The target is a J domain-containing protein from Panagrolaimus.

Target sequence: MRNFRKSETETKFSANPERNGRNGAIRSYGTAKFACWKCGSDSVKKPEIICSSCKIIQPIHQGLSYFDYFNMKHDFVIDQNELKKKFRQIQTAVHPDKYGLHDEKIQKMADDHSSFANHAYKTLSDTRQRALYMLEISNIGASSPDPELAMQMMELNEEIEENDDAEELKKKLKEIEEHINDIVHKMSSHFEEGKSEEAKKDLDRLRFFDRTKKLILKKLQ

Starting minibinder sequence: MSETEYQAKFLKFIESDELLKLFFKKHPGKYFSKEIINEIVYLAMSGKDEELLEYLEEVMKNI

Predicted starting complex, target first:
Amino acid sequence: MRNFRKSETETKFSANPERNGRNGAIRSYGTAKFACWKCGSDSVKKPEIICSSCKIIQPIHQGLSYFDYFNMKHDFVIDQNELKKKFRQIQTAVHPDKYGLHDEKIQKMADDHSSFANHAYKTLSDTRQRALYMLEISNIGASSPDPELAMQMMELNEEIEENDDAEELKKKLKEIEEHINDIVHKMSSHFEEGKSEEAKKDLDRLRFFDRTKKLILKKLQ
Amino acid sequence: MSETEYQAKFLKFIESDELLKLFFKKHPGKYFSKEIINEIVYLAMSGKDEELLEYLEEVMKNI
Repeated sequence: MRNFRKSETETKFSANPERNGRNGAIRSYGTAKFACWKCGSDSVKKPEIICSSCKIIQPIHQGLSYFDYFNMKHDFVIDQNELKKKFRQIQTAVHPDKYGLHDEKIQKMADDHSSFANHAYKTLSDTRQRALYMLEISNIGASSPDPELAMQMMELNEEIEENDDAEELKKKLKEIEEHINDIVHKMSSHFEEGKSEEAKKDLDRLRFFDRTKKLILKKLQ
Repeated sequence: MSETEYQAKFLKFIESDELLKLFFKKHPGKYFSKEIINEIVYLAMSGKDEELLEYLEEVMKNI
């Protein structure tokens, strides 16, 4: 059930300001630039996973979004082929086979990158997870639920549970799928317009219909 | 909707959700305010199982 995979590991790397190495952590992240932890070479815009000068793997830099990690724009609408290509390039660069002869620190870095990249890729590649992630980094947290939505969920749940007519359930499923498509479109527009609170309401409704769809499909089995 | 109808719909919702069904099998016959029911349904709807269990445990301590 759940295997939200290693999210605790990712949280520690991305959100923990105490993830400084020993007293040298300041030098690794410099005053405004990212420097290679081994050779000191600078990167002025984006952190390197592999140092371009000495080719050594870098730790995962603090405070980077998943979009920054993949060097992609912070937009809800993304190019899935570009994301997949960047993910594969990273996995090739951090694959454990490349680091079997290195010390444990470097092997740990490679393992951390591989795990982080997997989680980031799955989050950004899925429309619902991407929306949730973008709301979280915009500080749009969980809020008290709309009382009308909970009531609507319970009423629709009852309607579906009490319906044993497969053809009516199939018709309802088609209606729910149309609602899902409409909501995804509205949510995309709200993100593009910077209307994060409206996008949050869209995501709540989307999860409501996703659950309804699963319930109908379970009954139709 | 009357409070009685709200409670009845919640009981049917519990039966359709595996986590809630298992939890309330151990805690039968509990009556909750509309606010608590709404939060339970929202958490179950959102798929936040760990948060749902934490909330349920906290609610049961206060009864």

Every structure described here is a computer prediction, and every effect on binding is judged from those models rather than measured.

## Tryptophan at position 1

What does Met1Trp do at the binder's N-terminus? It is predicted to boost binding and becomes the running best. Methionine lies against target Met151 and Glu155, while tryptophan keeps those contacts and also reaches Met154. Binder Lys9 loses its packing against Glu155, but the broad indole ring probably compensates by covering more of the target's nonpolar methionine surface.

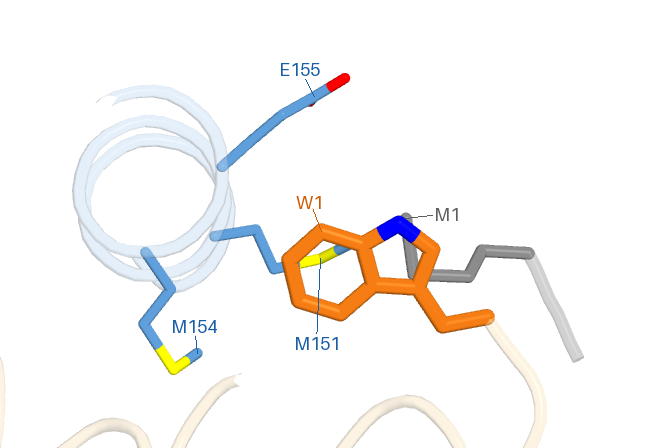
Met1Trp beside target Met151, Met154 and Glu155, with the old side chain gray, the new one orange and target residues blue. These views use one predicted model apiece and draw its polar contacts as dashes; the text goes by what most predictions agree on, which may be fewer bonds.

## Arginine at position 9

Does Lys9Arg, in the binder's first helix, make a difference? Predicted affinity decreases, so lysine stays. Both side chains form a salt bridge with target Glu158, but only lysine also rests against Met154. Elsewhere, binder Tyr42 loses its hydrogen bond to target Asp204. Charge alone is apparently insufficient here, and lysine's hydrocarbon stem may be part of the fit.

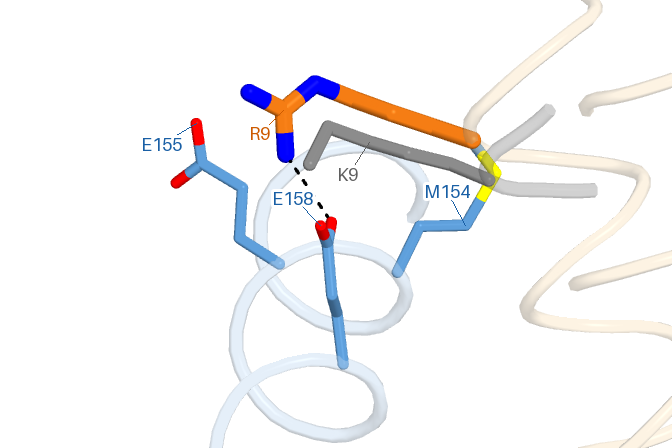
Lys9Arg with target Met154, Glu155 and Glu158.

## Isoleucine at position 39

How does Glu39Ile fare in the binder's third helix? This variant scores below the running best and is set aside. Glutamate only grazes Pro145, in a target loop, whereas isoleucine settles against it. A nonpolar side chain would seem a natural partner for a proline ring, so the contacts leave the decline unexplained.

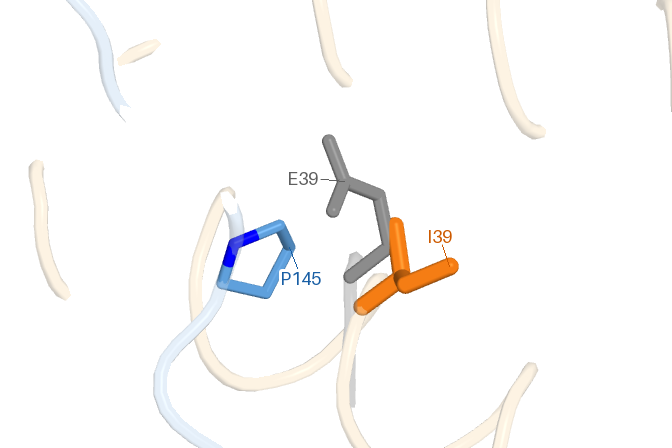
Glu39Ile next to target Pro145.

## Glutamine at position 50

What follows when Glu50Gln removes a charge from the binder's fourth helix? Predicted affinity is essentially unchanged, and glutamate is retained. Neither residue makes lasting contact with the target. The binder shifts in the model, but this charge seems to contribute little to the interface.

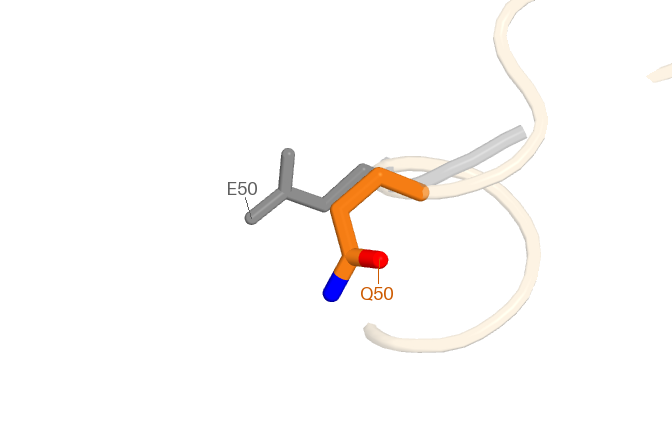
Glu50Gln, with the old binder laid onto the new pose and no target residue near enough to draw.

## Alanine at position 13

How does the binder's first helix respond to Phe13Ala? The replacement is computed to be highly unfavorable and is dropped. Phenylalanine sits against target Met153, Met154 and Asn157, and with alanine the binder can no longer be placed reliably. The ring probably acts as a hydrophobic anchor, filling space that a methyl group cannot.

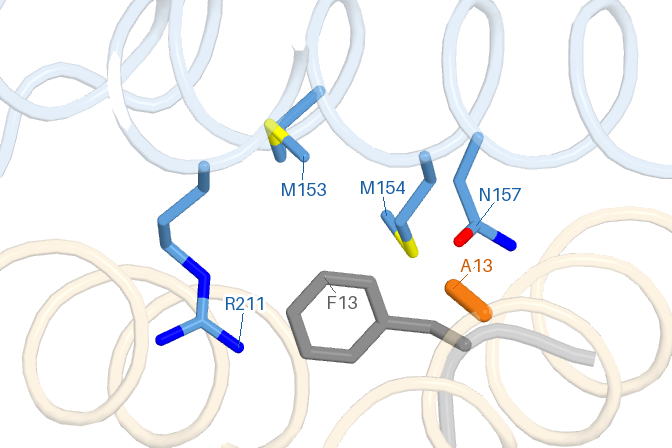
Phe13Ala laid onto the earlier design's pose, with target Met153, Met154, Asn157 and Arg211.

## Glutamate at position 45

What is the effect of Met45Glu in the binder's third helix? Predicted affinity decreases sharply, and the running best stands. Methionine nestles among target Leu149, Met153 and Phe208, whereas the glutamate variant yields no trustworthy docked arrangement. A likely cause is the cost of taking a carboxylate out of water and placing it among nonpolar side chains.

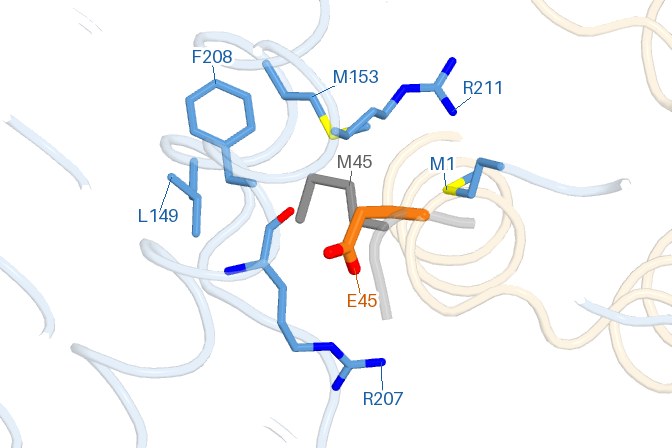
Met45Glu with the target's Met1, Leu149, Met153, Arg207, Phe208 and Arg211.

## Tryptophan at position 42

Where does Tyr42Trp, also in the binder's third helix, leave the design? It scores above the running best and is carried forward alongside Trp1. Tyrosine touches target Pro145 and Asp204 and hydrogen-bonds to Lys200 and Asp204. Tryptophan gives up those bonds but spreads across Ser143, Ser144, Pro145, Asp146, Leu149 and Asp204. Binder Lys12 also gains a backbone hydrogen bond with target Asn157. Broad coverage of the target loop appears to be worth more than the hydroxyl's polar contacts.

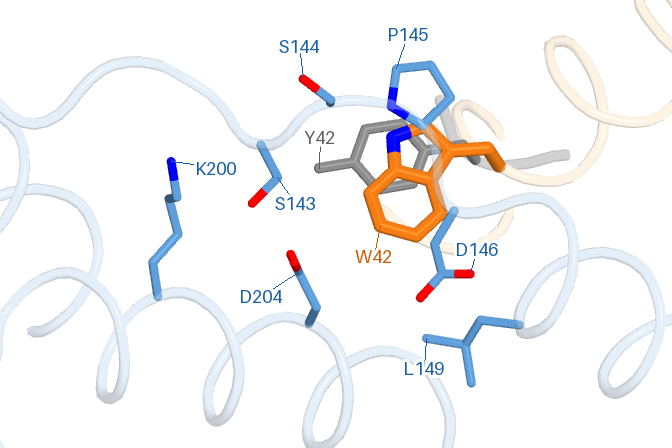
Tyr42Trp with target Ser143, Ser144, Pro145, Asp146, Leu149, Lys200 and Asp204.

## Threonine at position 16

What happens when Ser16Thr adds a methyl group in the binder's first helix? It is predicted to diminish binding greatly, so serine remains. Serine hydrogen-bonds to target Asn157, while threonine loses that bond and leans on Glu161. Binder Phe10 gains contact with target Met154, but Trp1 loses it, Lys12 loses its bond to Asn157, and Asp17 no longer packs against Arg211. In this setting, the branched side chain seems to unsettle the way the helix sits.

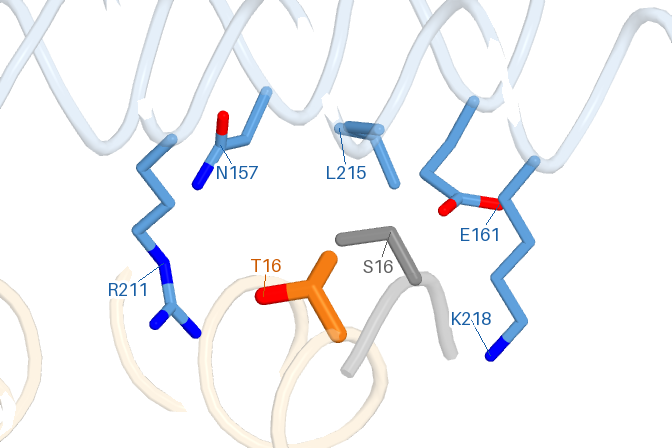
Ser16Thr with target Asn157, Glu161, Arg211, Leu215 and Lys218.

## Glutamate at position 42

What comes of Trp42Glu in the binder? The change is computed to be unfavorable, and tryptophan is kept. Glutamate still touches target Pro145 and Asp146 and hydrogen-bonds to the Asp146 backbone, but it lacks the ring's contacts with Ser143, Ser144, Leu149 and Asp204. Binder Ala44 also loses its backbone hydrogen bond to target Arg211. The new bond apparently cannot repay these losses.

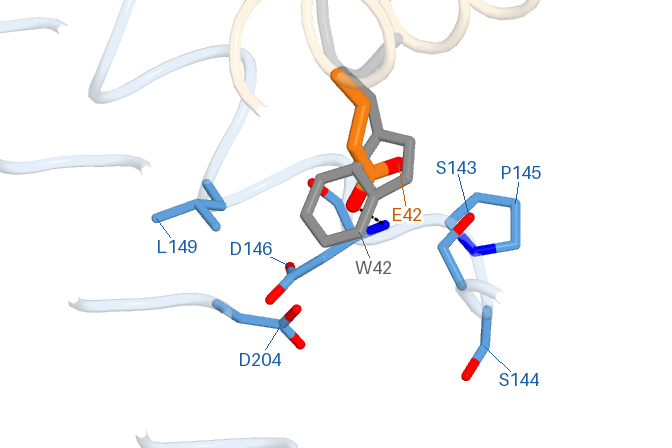
Trp42Glu with target Ser143, Ser144, Pro145, Asp146, Leu149 and Asp204.

## Arginine at position 39

Does reversing a binder charge with Glu39Arg matter? The variant scores about level with the running best and is not adopted. Glutamate by now rests against target Pro145, and arginine does the same. Neither forms a salt bridge with the target, which may be why the sign of the charge has so little effect.

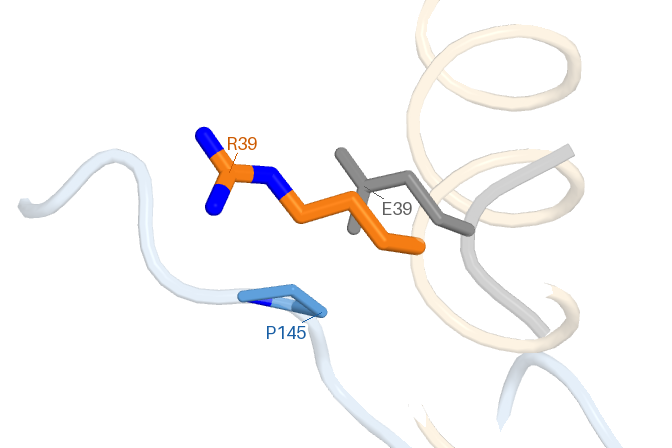
Glu39Arg next to target Pro145.

## Glutamate at position 17

How does Asp17Glu play out in the loop after the binder's first helix? Predicted affinity decreases, so aspartate stays. Aspartate both nestles against target Arg211 and forms a salt bridge with it, whereas glutamate keeps only the bridge. Binder Met45 gains contact with Arg211, and Glu39 loses touch with target Pro145. The shorter acid may hold the arginine more snugly.

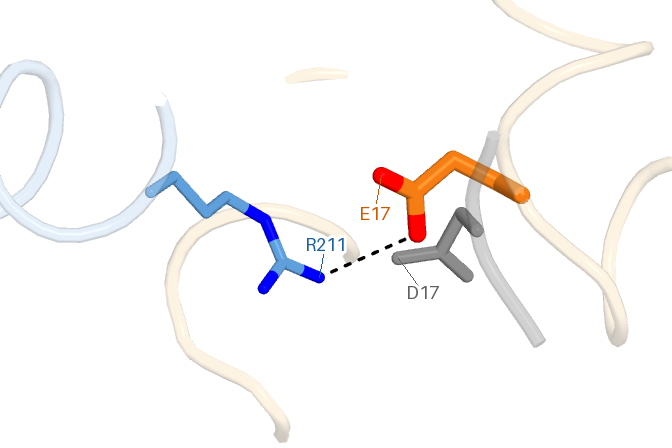
Asp17Glu with target Arg211.

## Histidine at position 42

What does Trp42His do to the binder? It scores far below the running best and is discarded. Of the target surface that tryptophan covers, histidine touches only Pro145. Being aromatic is evidently not enough. Its small ring offers neither tryptophan's reach nor the hydrogen bonds made by tyrosine or glutamate, which could explain the size of the drop.

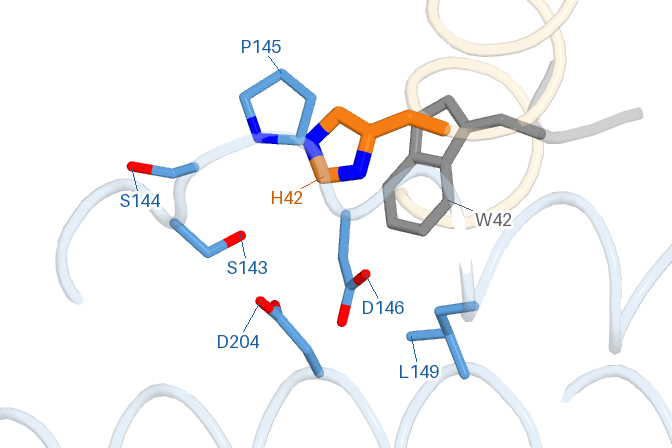
Trp42His with target Ser143, Ser144, Pro145, Asp146, Leu149 and Asp204.

## Phenylalanine at position 41

What results from Val41Phe in the binder's third helix? It is predicted to diminish binding severely, and valine is retained. Both residues meet target Ala150, Met153 and Met154, but with phenylalanine the binder shifts. Its Tyr6 and Lys9 find new contacts, while Trp1 loses target Met154, and Lys12 and Phe13 lose their interactions with Asn157. Valine probably fills this space already, so a larger ring pushes the binder out of position.

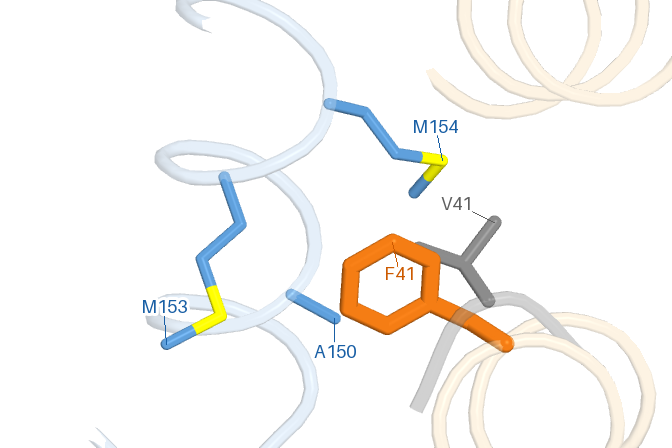
Val41Phe with target Ala150, Met153 and Met154.

## Alanine at position 47

Does Gly47Ala matter in the loop after the binder's third helix? It is computed to be strongly unfavorable, so glycine stays. Glycine has no persistent target contact, yet the alanine variant cannot be docked with any certainty. Contacts do not explain this. The turn may need a backbone shape that glycine adopts easily, or it may lack room for a methyl group.

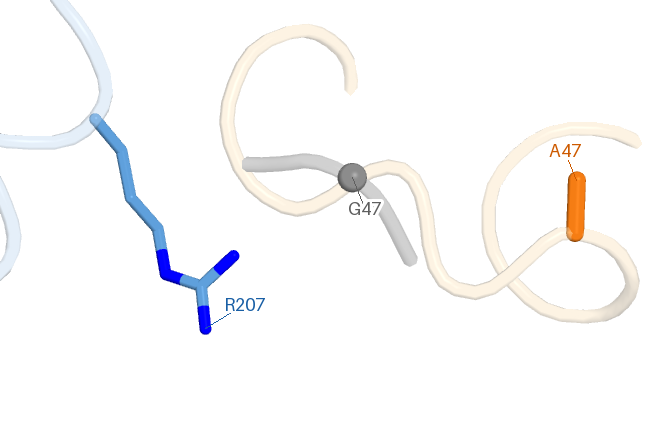
Gly47Ala laid onto the earlier design's pose, near target Arg207.

## Glycine at position 45

What happens when Met45Gly removes a binder side chain altogether? Predicted affinity increases, and Gly45 joins Trp1 and Trp42 in the running best. Methionine's packing against target Leu149, Met153 and Phe208 gives way to a hydrogen bond between the backbones of Gly45 and Phe208. Binder Ser16 gains a hydrogen bond to target Arg211, and Lys48 a salt bridge with Asp204. In exchange, Asp17 loses its packing and Ala44 its backbone bond with Arg211, and Trp42 leaves Asp204.

Glycine may let the helix approach more closely. This also suggests that Met45Glu suffered from what glutamate brought in, rather than from the absence of methionine.

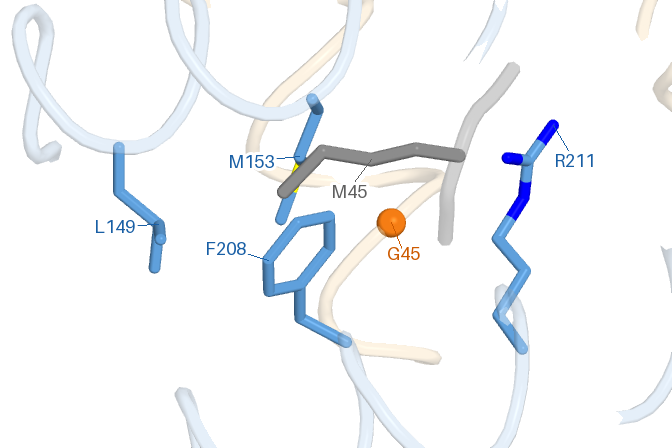
Met45Gly with target Leu149, Met153, Phe208 and Arg211.

## Isoleucine at position 39, revisited

How does Glu39Ile fare now that the binder carries Trp42 and Gly45? This time it is predicted to boost binding and enters the running best. Both glutamate and isoleucine lie against target Pro145, so the contacts do not account for the reversal. Perhaps the altered neighbors present the nonpolar side chain to the proline more favorably. The same replacement can have opposite effects in different surroundings.

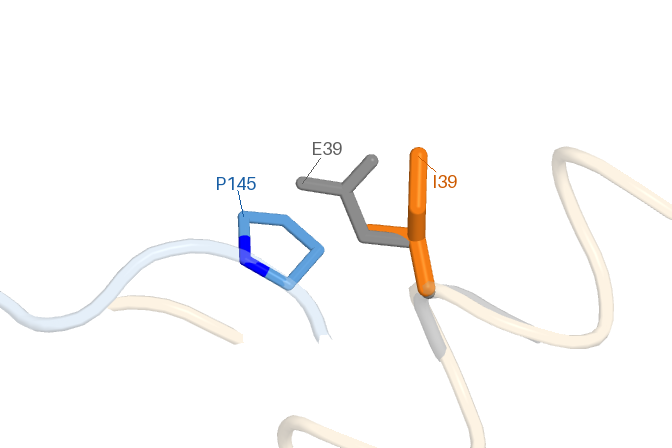
Glu39Ile beside target Pro145.

## Threonine at position 16, revisited

What does Ser16Thr do in a binder that now has Ile39 and Gly45? Predicted affinity hardly moves, and serine is kept. Serine hydrogen-bonds to target Asn157 and Arg211. Threonine keeps the Asn157 bond and trades the other for packing against Asn157, Glu161 and Leu215. Binder Asp17 regains its packing against Arg211, while Trp42 loses target Leu149. The surviving Asn157 bond may be why threonine is tolerated here when it was so costly earlier.

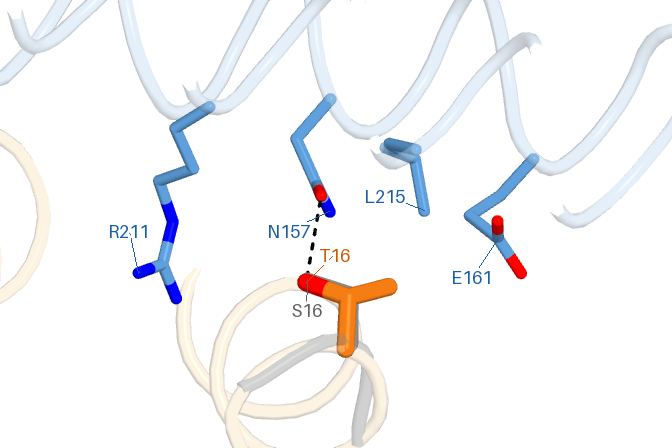
Ser16Thr with target Asn157, Glu161, Arg211 and Leu215.

## What this target favors

The best design overall is Met1Trp/Glu39Ile/Tyr42Trp/Met45Gly. It scores far above the starting design, and its interface is predicted with confidence.

Final sequence: WSETEYQAKFLKFIESDELLKLFFKKHPGKYFSKEIINIIVWLAGSGKDEELLEYLEEVMKNI

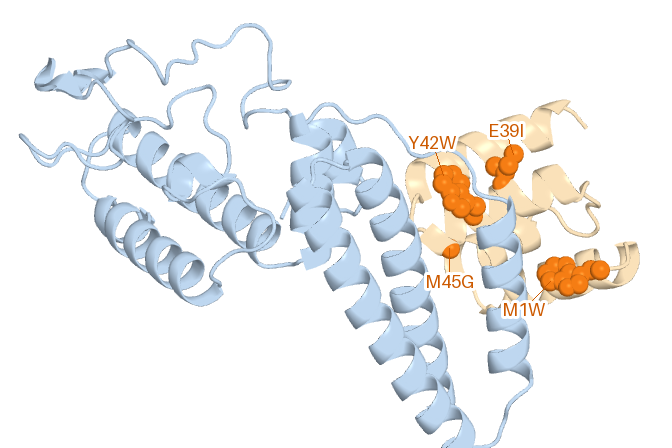
The whole final complex, with the target pale blue, the binder pale orange and side chains that differ from the start as orange spheres.

The predictions favor nonpolar cover for the target's methionine-rich helix, around Met151, Met153 and Met154. The binder supplies it through large rings at Trp1 and Phe13 and a compact Val41, supported by Tyr6 and Ile37. The target loop around Pro145 is best served by a broad tryptophan at binder position 42. Isoleucine at 39 helps only in the later design, with Trp42 and Gly45 present. Glycine is preferred at 45, where the backbone meets target Phe208, and at 47 in the following turn.

Around this core, the models favor well-fitted polar partners. Binder Lys9 and Lys12 face the acidic Glu155, Glu158 and Glu162 of the target. Binder Ser16 hydrogen-bonds to Asn157 and Arg211, Asp17 pairs with Arg211, and Lys48 with Asp204.

The predictions argue against shrinking binder residue 13 to alanine, putting histidine or glutamate at 42, enlarging 41 or 47, and placing an acid at 45. Even conservative replacements call for care: arginine at 9 and glutamate at 17 both lower predicted affinity, and threonine at 16 is neutral at best.